# Mutating a nanobody against a Variovorax FHA domain-containing protein

The target, an FHA domain-containing protein from Variovorax (possibly one domain of it): MPQLILMDARGQVRQIPIALPSVSLGRSPSSDVVLDSKRASRAHAVIEVDGPKVFIIDMHSLNGTLVNGELIDRHQLAHGDSIEIGTVELRYVAQDQVLSEDEAMRLLTAPTLDTSAPGWDDWDYETERADVRGSLLQRSH

The starting binder, a 115-residue nanobody: QVQLQESGGGLVQPGGSLRLSCAASGSISNFFMSGWYRQPPGKQREWVATIMRSGITDYADSVKGRFAISRDNAKNTVYLQMNDLKPEDTAVYYCNAFYEGQQSWGQGTQVTVSS

Predicted complex (target, then binder):
Amino acid sequence: MPQLILMDARGQVRQIPIALPSVSLGRSPSSDVVLDSKRASRAHAVIEVDGPKVFIIDMHSLNGTLVNGELIDRHQLAHGDSIEIGTVELRYVAQDQVLSEDEAMRLLTAPTLDTSAPGWDDWDYETERADVRGSLLQRSH
Amino acid sequence: QVQLQESGGGLVQPGGSLRLSCAASGSISNFFMSGWYRQPPGKQREWVATIMRSGITDYADSVKGRFAISRDNAKNTVYLQMNDLKPEDTAVYYCNAFYEGQQSWGQGTQVTVSS
Repeated sequence: MPQLILMDARGQVRQIPIALPSVSLGRSPSSDVVLDSKRASRAHAVIEVDGPKVFIIDMHSLNGTLVNGELIDRHQLAHGDSIEIGTVELRYVAQDQVLSEDEAMRLLTAPTLDTSAPGWDDWDYETERADVRGSLLQRSH
Repeated sequence: QVQLQESGGGLVQPGGSLRLSCAASGSISNFFMSGWYRQPPGKQREWVATIMRSGITDYADSVKGRFAISRDNAKNTVYLQMNDLKPEDTAVYYCNAFYEGQQSWGQGTQVTVSS
């Protein structure tokens, strides 16, 4: 059973199995996964299971959803994908076993953001992404 | 392991400002996140502010608009700018960081806001 491993801005870690065909993520208390971040929209994103495939879908959030450092509308999740929603960091784990707290922490805090984002070397990515992030942070007050 | 050392605490009058520094013994560019906590007299330690690896920041409601967290990767230092200080801001302030599956804490610096 795939999982999400989350860390909020306070350093609190949660492991959440993706046991439903649709899992809502947001600041709203009615979300399946409640995000403790004022920079997250109330209905921010949804994870949807389609057979063997798992997708994350941004629900037109104010600040966007980043996967492996890139803003997405809809993205098929692969094992180890790094997801950022507001000040919550998430890691997608395709494993069917619950990790220990130490294993989850090591996966979350790995020094390399991900193995699938080599485009950083090809562009002034920080300038383009920082501008978007800065604008979103300013507008999300 | 990375060691953290806070400095910049002291005695200040209400409405005053202080800037706390958290010097790291290693590169902070690899910190997953870093932040500030405080322990008021006779109370439990409470979260103050966080800066993520991406540069996004977040604050406790009690300090939002008055405090600003920042970092300088070249100096391996995380800062907390504290403005419009109030007596309830009196505490020992601690920095922390998460990196490579580990969490580190500093030793703390005293901030006292008193007339």

All structures and outcomes here are computed, and none is confirmed by experiment. Numbering is sequential along each chain, without an antibody scheme, and every mutation is in the binder.

At the starting site, the binder's Y37, W47 and T50 hold the target loop at A9 and R10, while its F32, M33 and F98 gather around target M7. CDR2 meets target R39, E84, T87 and E89, and CDR3 reaches target M105 and T109. Each trial starts from the working design, the best so far.

## E100→H

Would the binder be expected to bind better or worse after E100→H?

Prediction: Worse, apparently. This CDR3 glutamate only grazes target T109 and P111. The histidine variant cannot be placed reliably, and such light contacts do not explain the loss.

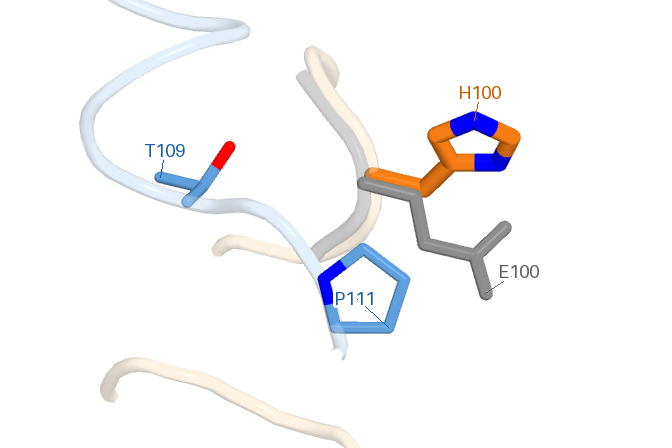
E100→H overlaid on the earlier pose, with the old side chain gray, the new one orange, and target T109 and P111 blue. Only one of the repeated predictions is pictured each time, with dashes for its possible hydrogen bonds; the text goes by what most predictions agree on, which may be fewer bonds.

## I56→V

Does I56→V leave predicted binding better or worse than the working design's?

Prediction: Neither; binding looks about equal. The pose shifts, but both CDR2 side chains rest against target R39, so isoleucine's extra carbon seems dispensable. I56 stays.

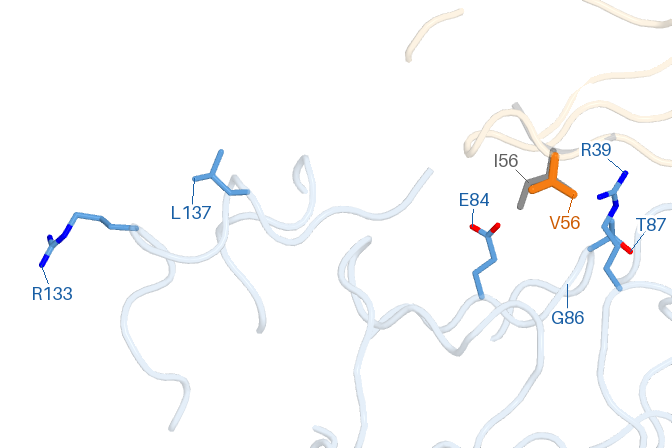
I56→V with target R39, E84, G86 and T87.

## T50→L

Is T50→L expected to improve or spoil binding?

Prediction: It spoils it badly. In CDR2, T50 touches target A9 and hydrogen-bonds to its backbone. Leucine adds bulk and removes the hydroxyl, either of which could explain why no dependable pose emerges.

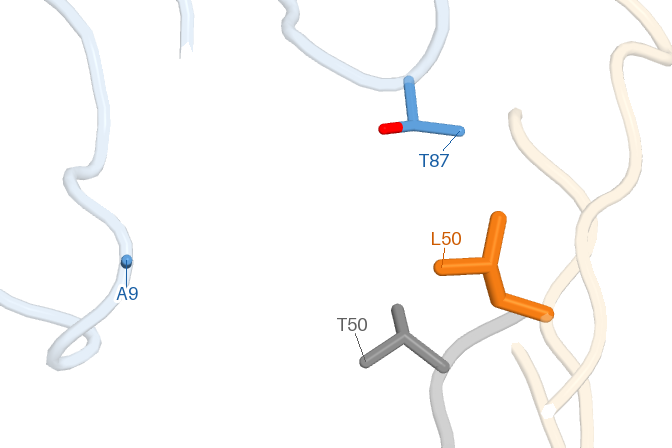
T50→L with target A9 and T87.

## F98→L

Is F98→L bad news for modelled binding?

Prediction: Yes, it is. The CDR3 ring lies against target M7, G11 and M105. With leucine the binder's placement is uncertain, suggesting that hydrophobicity alone is not enough here.

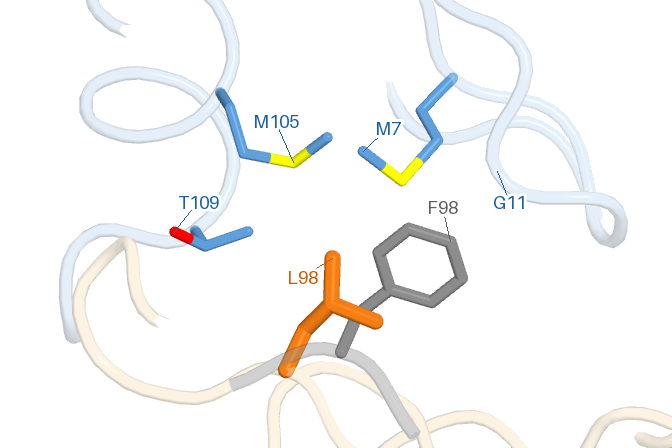
F98→L with target M7, G11, M105 and T109.

## F98→R

With F98→R, is predicted binding tightened or loosened?

Prediction: Loosened, by the look of it. The binder takes a different pose, where arginine keeps target M7 but loses G11 and M105. A charge may suit this methionine-lined patch poorly.

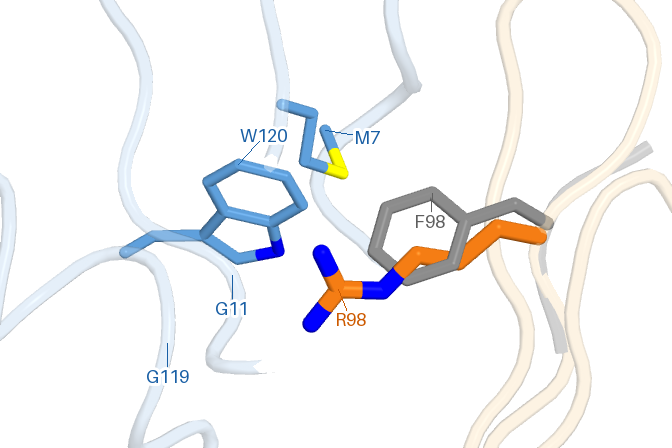
F98→R in the new pose, with target M7, G11, G119 and W120.

## R53→Q

Would you keep R53→Q or drop it?

Prediction: Either way; binding hardly shifts. This CDR2 arginine only brushes target A110 and P111, and glutamine finds no lasting partner, so little seems at stake. R53 stays.

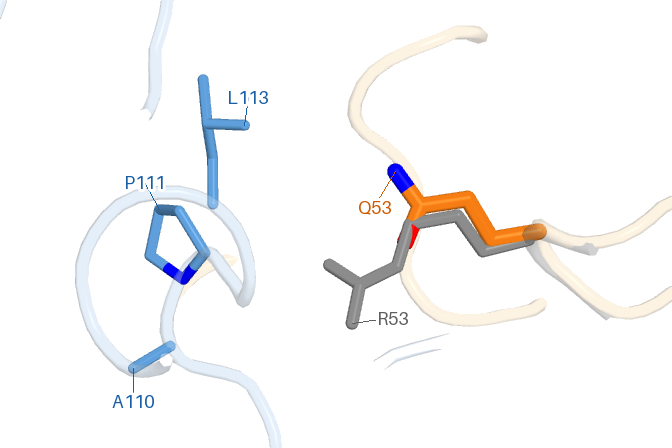
R53→Q with target A110, P111 and L113.

## F98→T

Would modelled binding be better or worse after F98→T?

Prediction: Neither, it should be similar. Threonine trades the ring's packing for glancing contact with target M105 and T109. The pose shifts, bringing binder R53 near the likewise positive target R91. The ring appears replaceable, though the working design is unchanged.

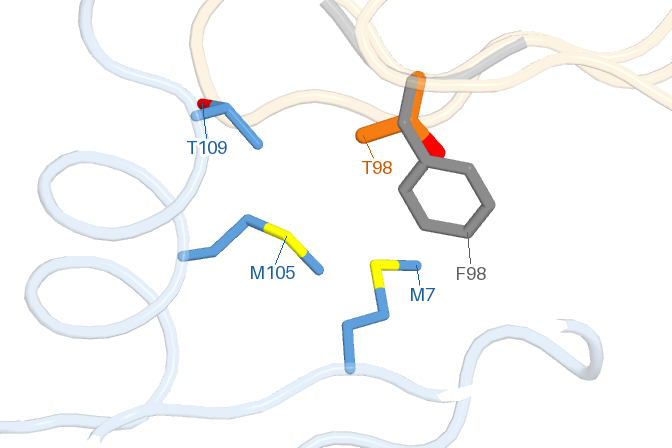
F98→T in the new pose, with target M7, M105 and T109.

## E100→R

Does E100→R leave predicted binding better or worse?

Prediction: Worse. Glutamate's faint contacts with target T109 and P111 give way to an uncertain pose. Both histidine and arginine remove a negative charge, which may matter, although no salt bridge supports that idea.

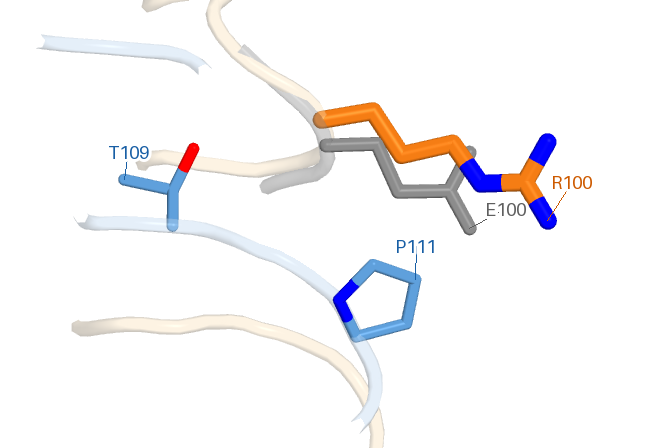
E100→R overlaid on the earlier pose, with target T109 and P111.

## S54→D and G101→Q

Are S54→D and G101→Q together expected to improve or spoil binding?

Prediction: They spoil it badly. Beforehand, S54 in CDR2 hydrogen-bonds to target E84, and the G101 backbone in CDR3 to target T109. Afterwards there is no reliable pose. Aspartate may repel target E84, but the two mutations' effects cannot be separated.

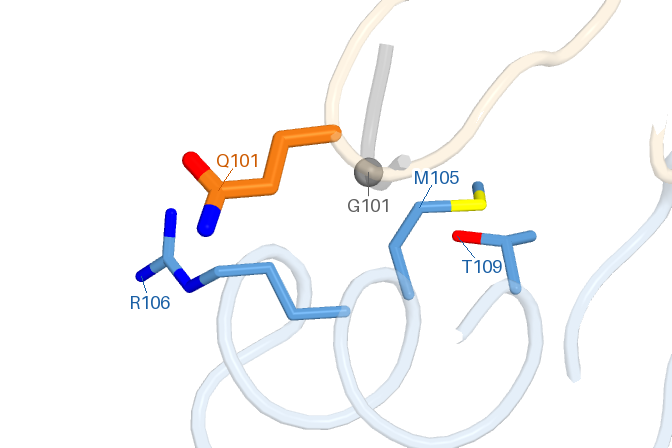
G101→Q overlaid on the earlier pose, with target M105, R106 and T109.

## R53→H

Is R53→H bad news for modelled binding?

Prediction: No, neither good nor bad. The pose shifts, and histidine, like glutamine, lacks arginine's light touch on target A110 and P111. That contact again seems unimportant, and R53 stays.

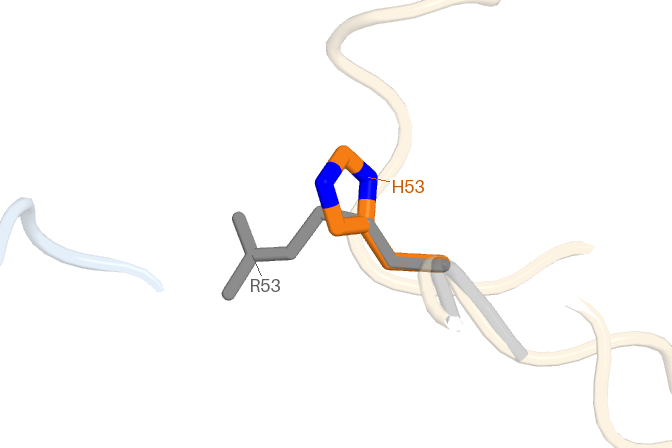
R53→H in the new pose, with no target residue near enough to draw.

## G101→N

With G101→N, is predicted binding tightened or loosened?

Prediction: Tightened, by the look of it, and N101 joins the working design. It keeps glycine's hydrogen bond to target T109 and adds one between their backbones. As the pose shifts, binder Q102 also bonds to T109, binder M52 meets target E84, and binder F98 leaves target G11. The new bonds use the binder's backbone, so asparagine may act by reshaping CDR3.

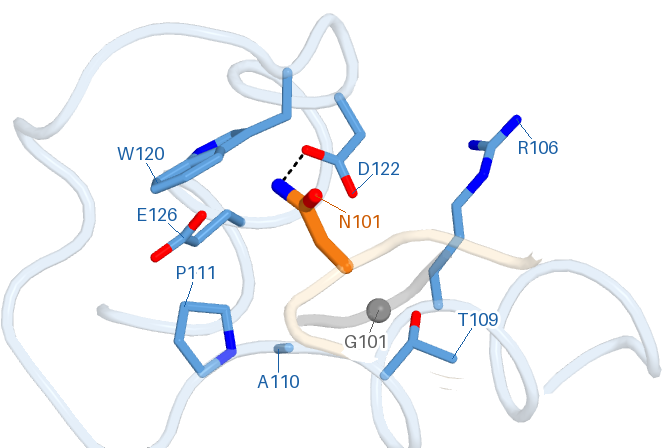
G101→N in the new pose, with target R106, T109, A110 and P111.

## M52→F and E100→N

Would you keep or drop the variant with M52→F and E100→N?

Prediction: Drop it; binding suffers. In CDR2, M52 lies against target E84 and T87, whereas phenylalanine meets target D8 and A9 in a different pose. Binder position 100 bonds backbone to backbone with target T109 before and after. The rigid ring may fit poorly, but neither mutation is tested alone.

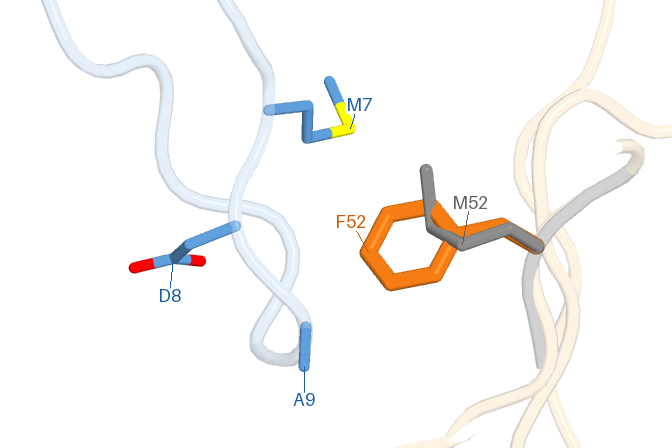
M52→F in the new pose, with target M7, D8 and A9.

## F98→W

Would the binder be expected to bind better or worse after F98→W?

Prediction: Far worse, apparently. Phenylalanine sits against target M7 and M105, while tryptophan yields no trustworthy placement. Its double ring is plausibly too large for the space.

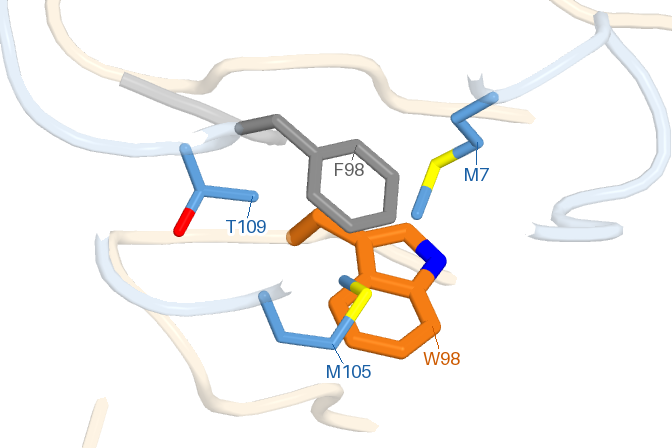
F98→W with target M7, M105 and T109.

## Q102→L

Does Q102→L leave predicted binding better or worse than the working design's?

Prediction: Better, and L102 is carried forward. This CDR3 position exchanges a backbone hydrogen bond to target T109 for packing against target W120. The pose shifts, and binder F32 and E100 also lose contacts with T109. Nonpolar contact with the tryptophan may outweigh those losses.

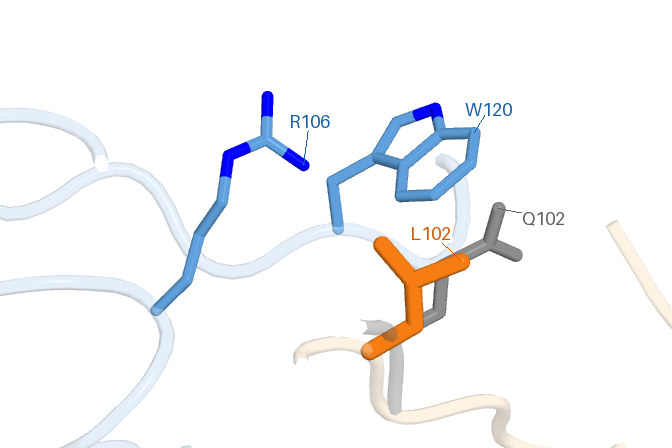
Q102→L in the new pose, with target R106 and W120.

## N101→E

Is N101→E expected to improve or spoil binding?

Prediction: It tends to spoil it. N101 now rests against target L107. Glutamate restores the backbone hydrogen bonds to target T109 in a shifted pose, and binder M33 gains contact with target E89. These gains do not explain the decline, a reminder that added contacts need not improve a design.

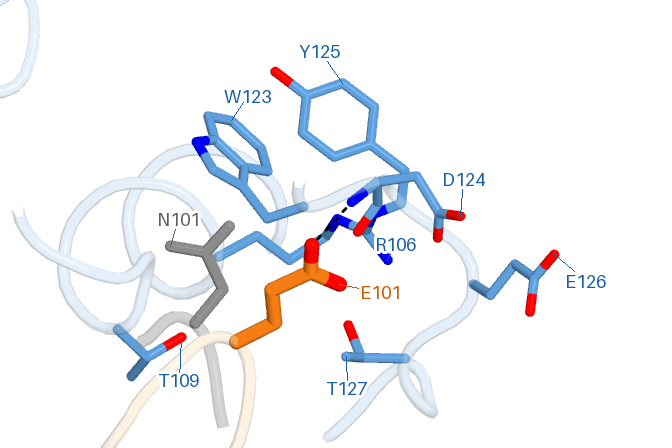
N101→E in the new pose, with target R106, T109, D124 and E126.

## I56→L and F98→N

Are I56→L and F98→N together bad news for modelled binding?

Prediction: No, they are good news, and both enter the working design. Leucine keeps isoleucine's current contacts with target R39, N63 and G86, while asparagine only skims target M7, where the ring sat. Leucine may fit more snugly, or a small polar residue may suit CDR3; neither can take the credit alone.

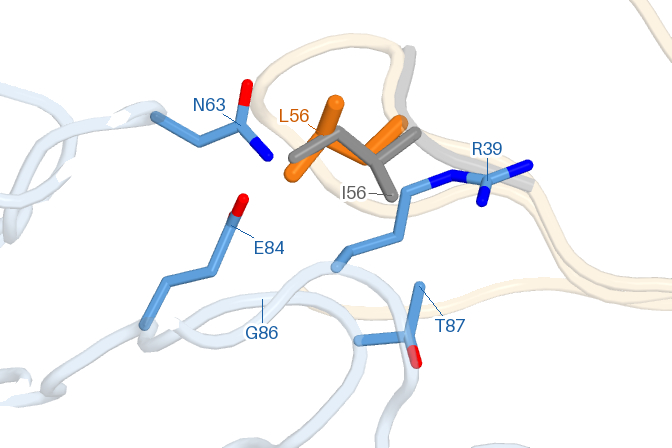
I56→L with target R39, N63, E84, G86 and T87.

## Q103→M

With Q103→M, is predicted binding tightened or loosened?

Prediction: Loosened, by the look of it. This CDR3 glutamine has no consistent target partner, whereas methionine reaches target M7. In the shifted pose, binder F32, R53 and N98 gain target S82, G69 and E89 respectively, while binder M33 loses target D8. The contacts give no clear reason for the decline.

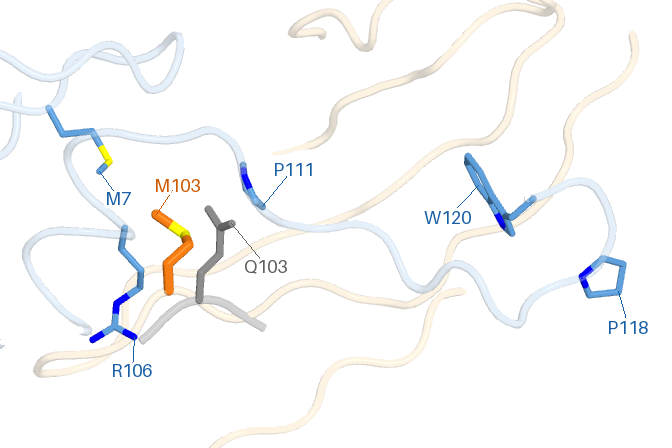
Q103→M with target M7, R106, P111, P118 and W120.

## S54→H and Q103→K

Would you keep or drop the variant with S54→H and Q103→K?

Prediction: Drop it; binding suffers greatly. Binder S54 touches target L66 and hydrogen-bonds to target E84 through both backbone and side chain, while binder Q103 makes no lasting contact. The variant cannot be placed with confidence. Histidine may crowd the serine's niche, though lysine could also contribute.

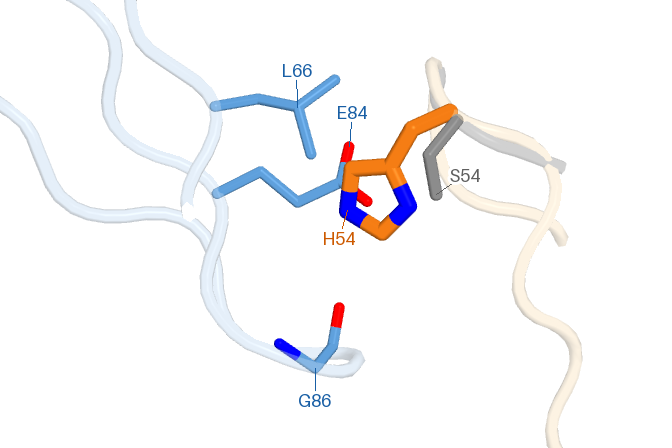
S54→H overlaid on the earlier pose, with target L66, E84 and G86.

## The final design

The best design carries I56→L, F98→N, G101→N and Q102→L. It is predicted to bind far better than the starting one, through a confidently modelled interface.

Its sequence: QVQLQESGGGLVQPGGSLRLSCAASGSISNFFMSGWYRQPPGKQREWVATIMRSGLTDYADSVKGRFAISRDNAKNTVYLQMNDLKPEDTAVYYCNANYENLQSWGQGTQVTVSS

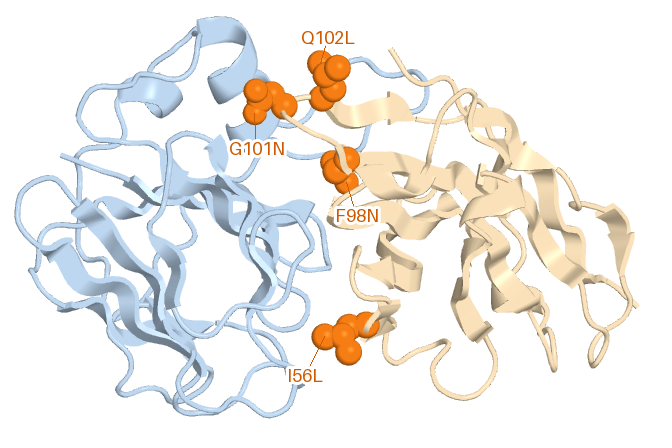
The final complex, with the target pale blue, the binder pale orange and the mutated side chains as orange spheres.

## What this target wants

The predictions favor a binder that holds the target's A9–R10 loop with aromatic Y37 and W47 and small, hydroxyl-bearing T50. In CDR2 they favor serine at 54 for target E84, flexible methionine at 52 against target E84, T87 and V88, and an aliphatic side chain at 56 against target R39, N63 and G86. Binder F32 and M33 add nonpolar packing, and framework R45 and W105 meet target P118, though these, like Y37 and W47, are never varied.

In CDR3, the predictions favor glutamate at 100 and asparagine at 101, both ultimately hydrogen-bonded to target R91. They also favor leucine at 102, although its contact with target W120 is not evident in the final model. Binder position 98 accepts a small polar residue, and position 53 tolerates glutamine or histidine.

They argue against leucine at binder position 50; leucine, arginine or tryptophan at 98; histidine or arginine at 100; glutamate at 101; and methionine at 103. Phenylalanine at 52 and aspartate or histidine at 54 also look risky, though that evidence comes only from paired mutations.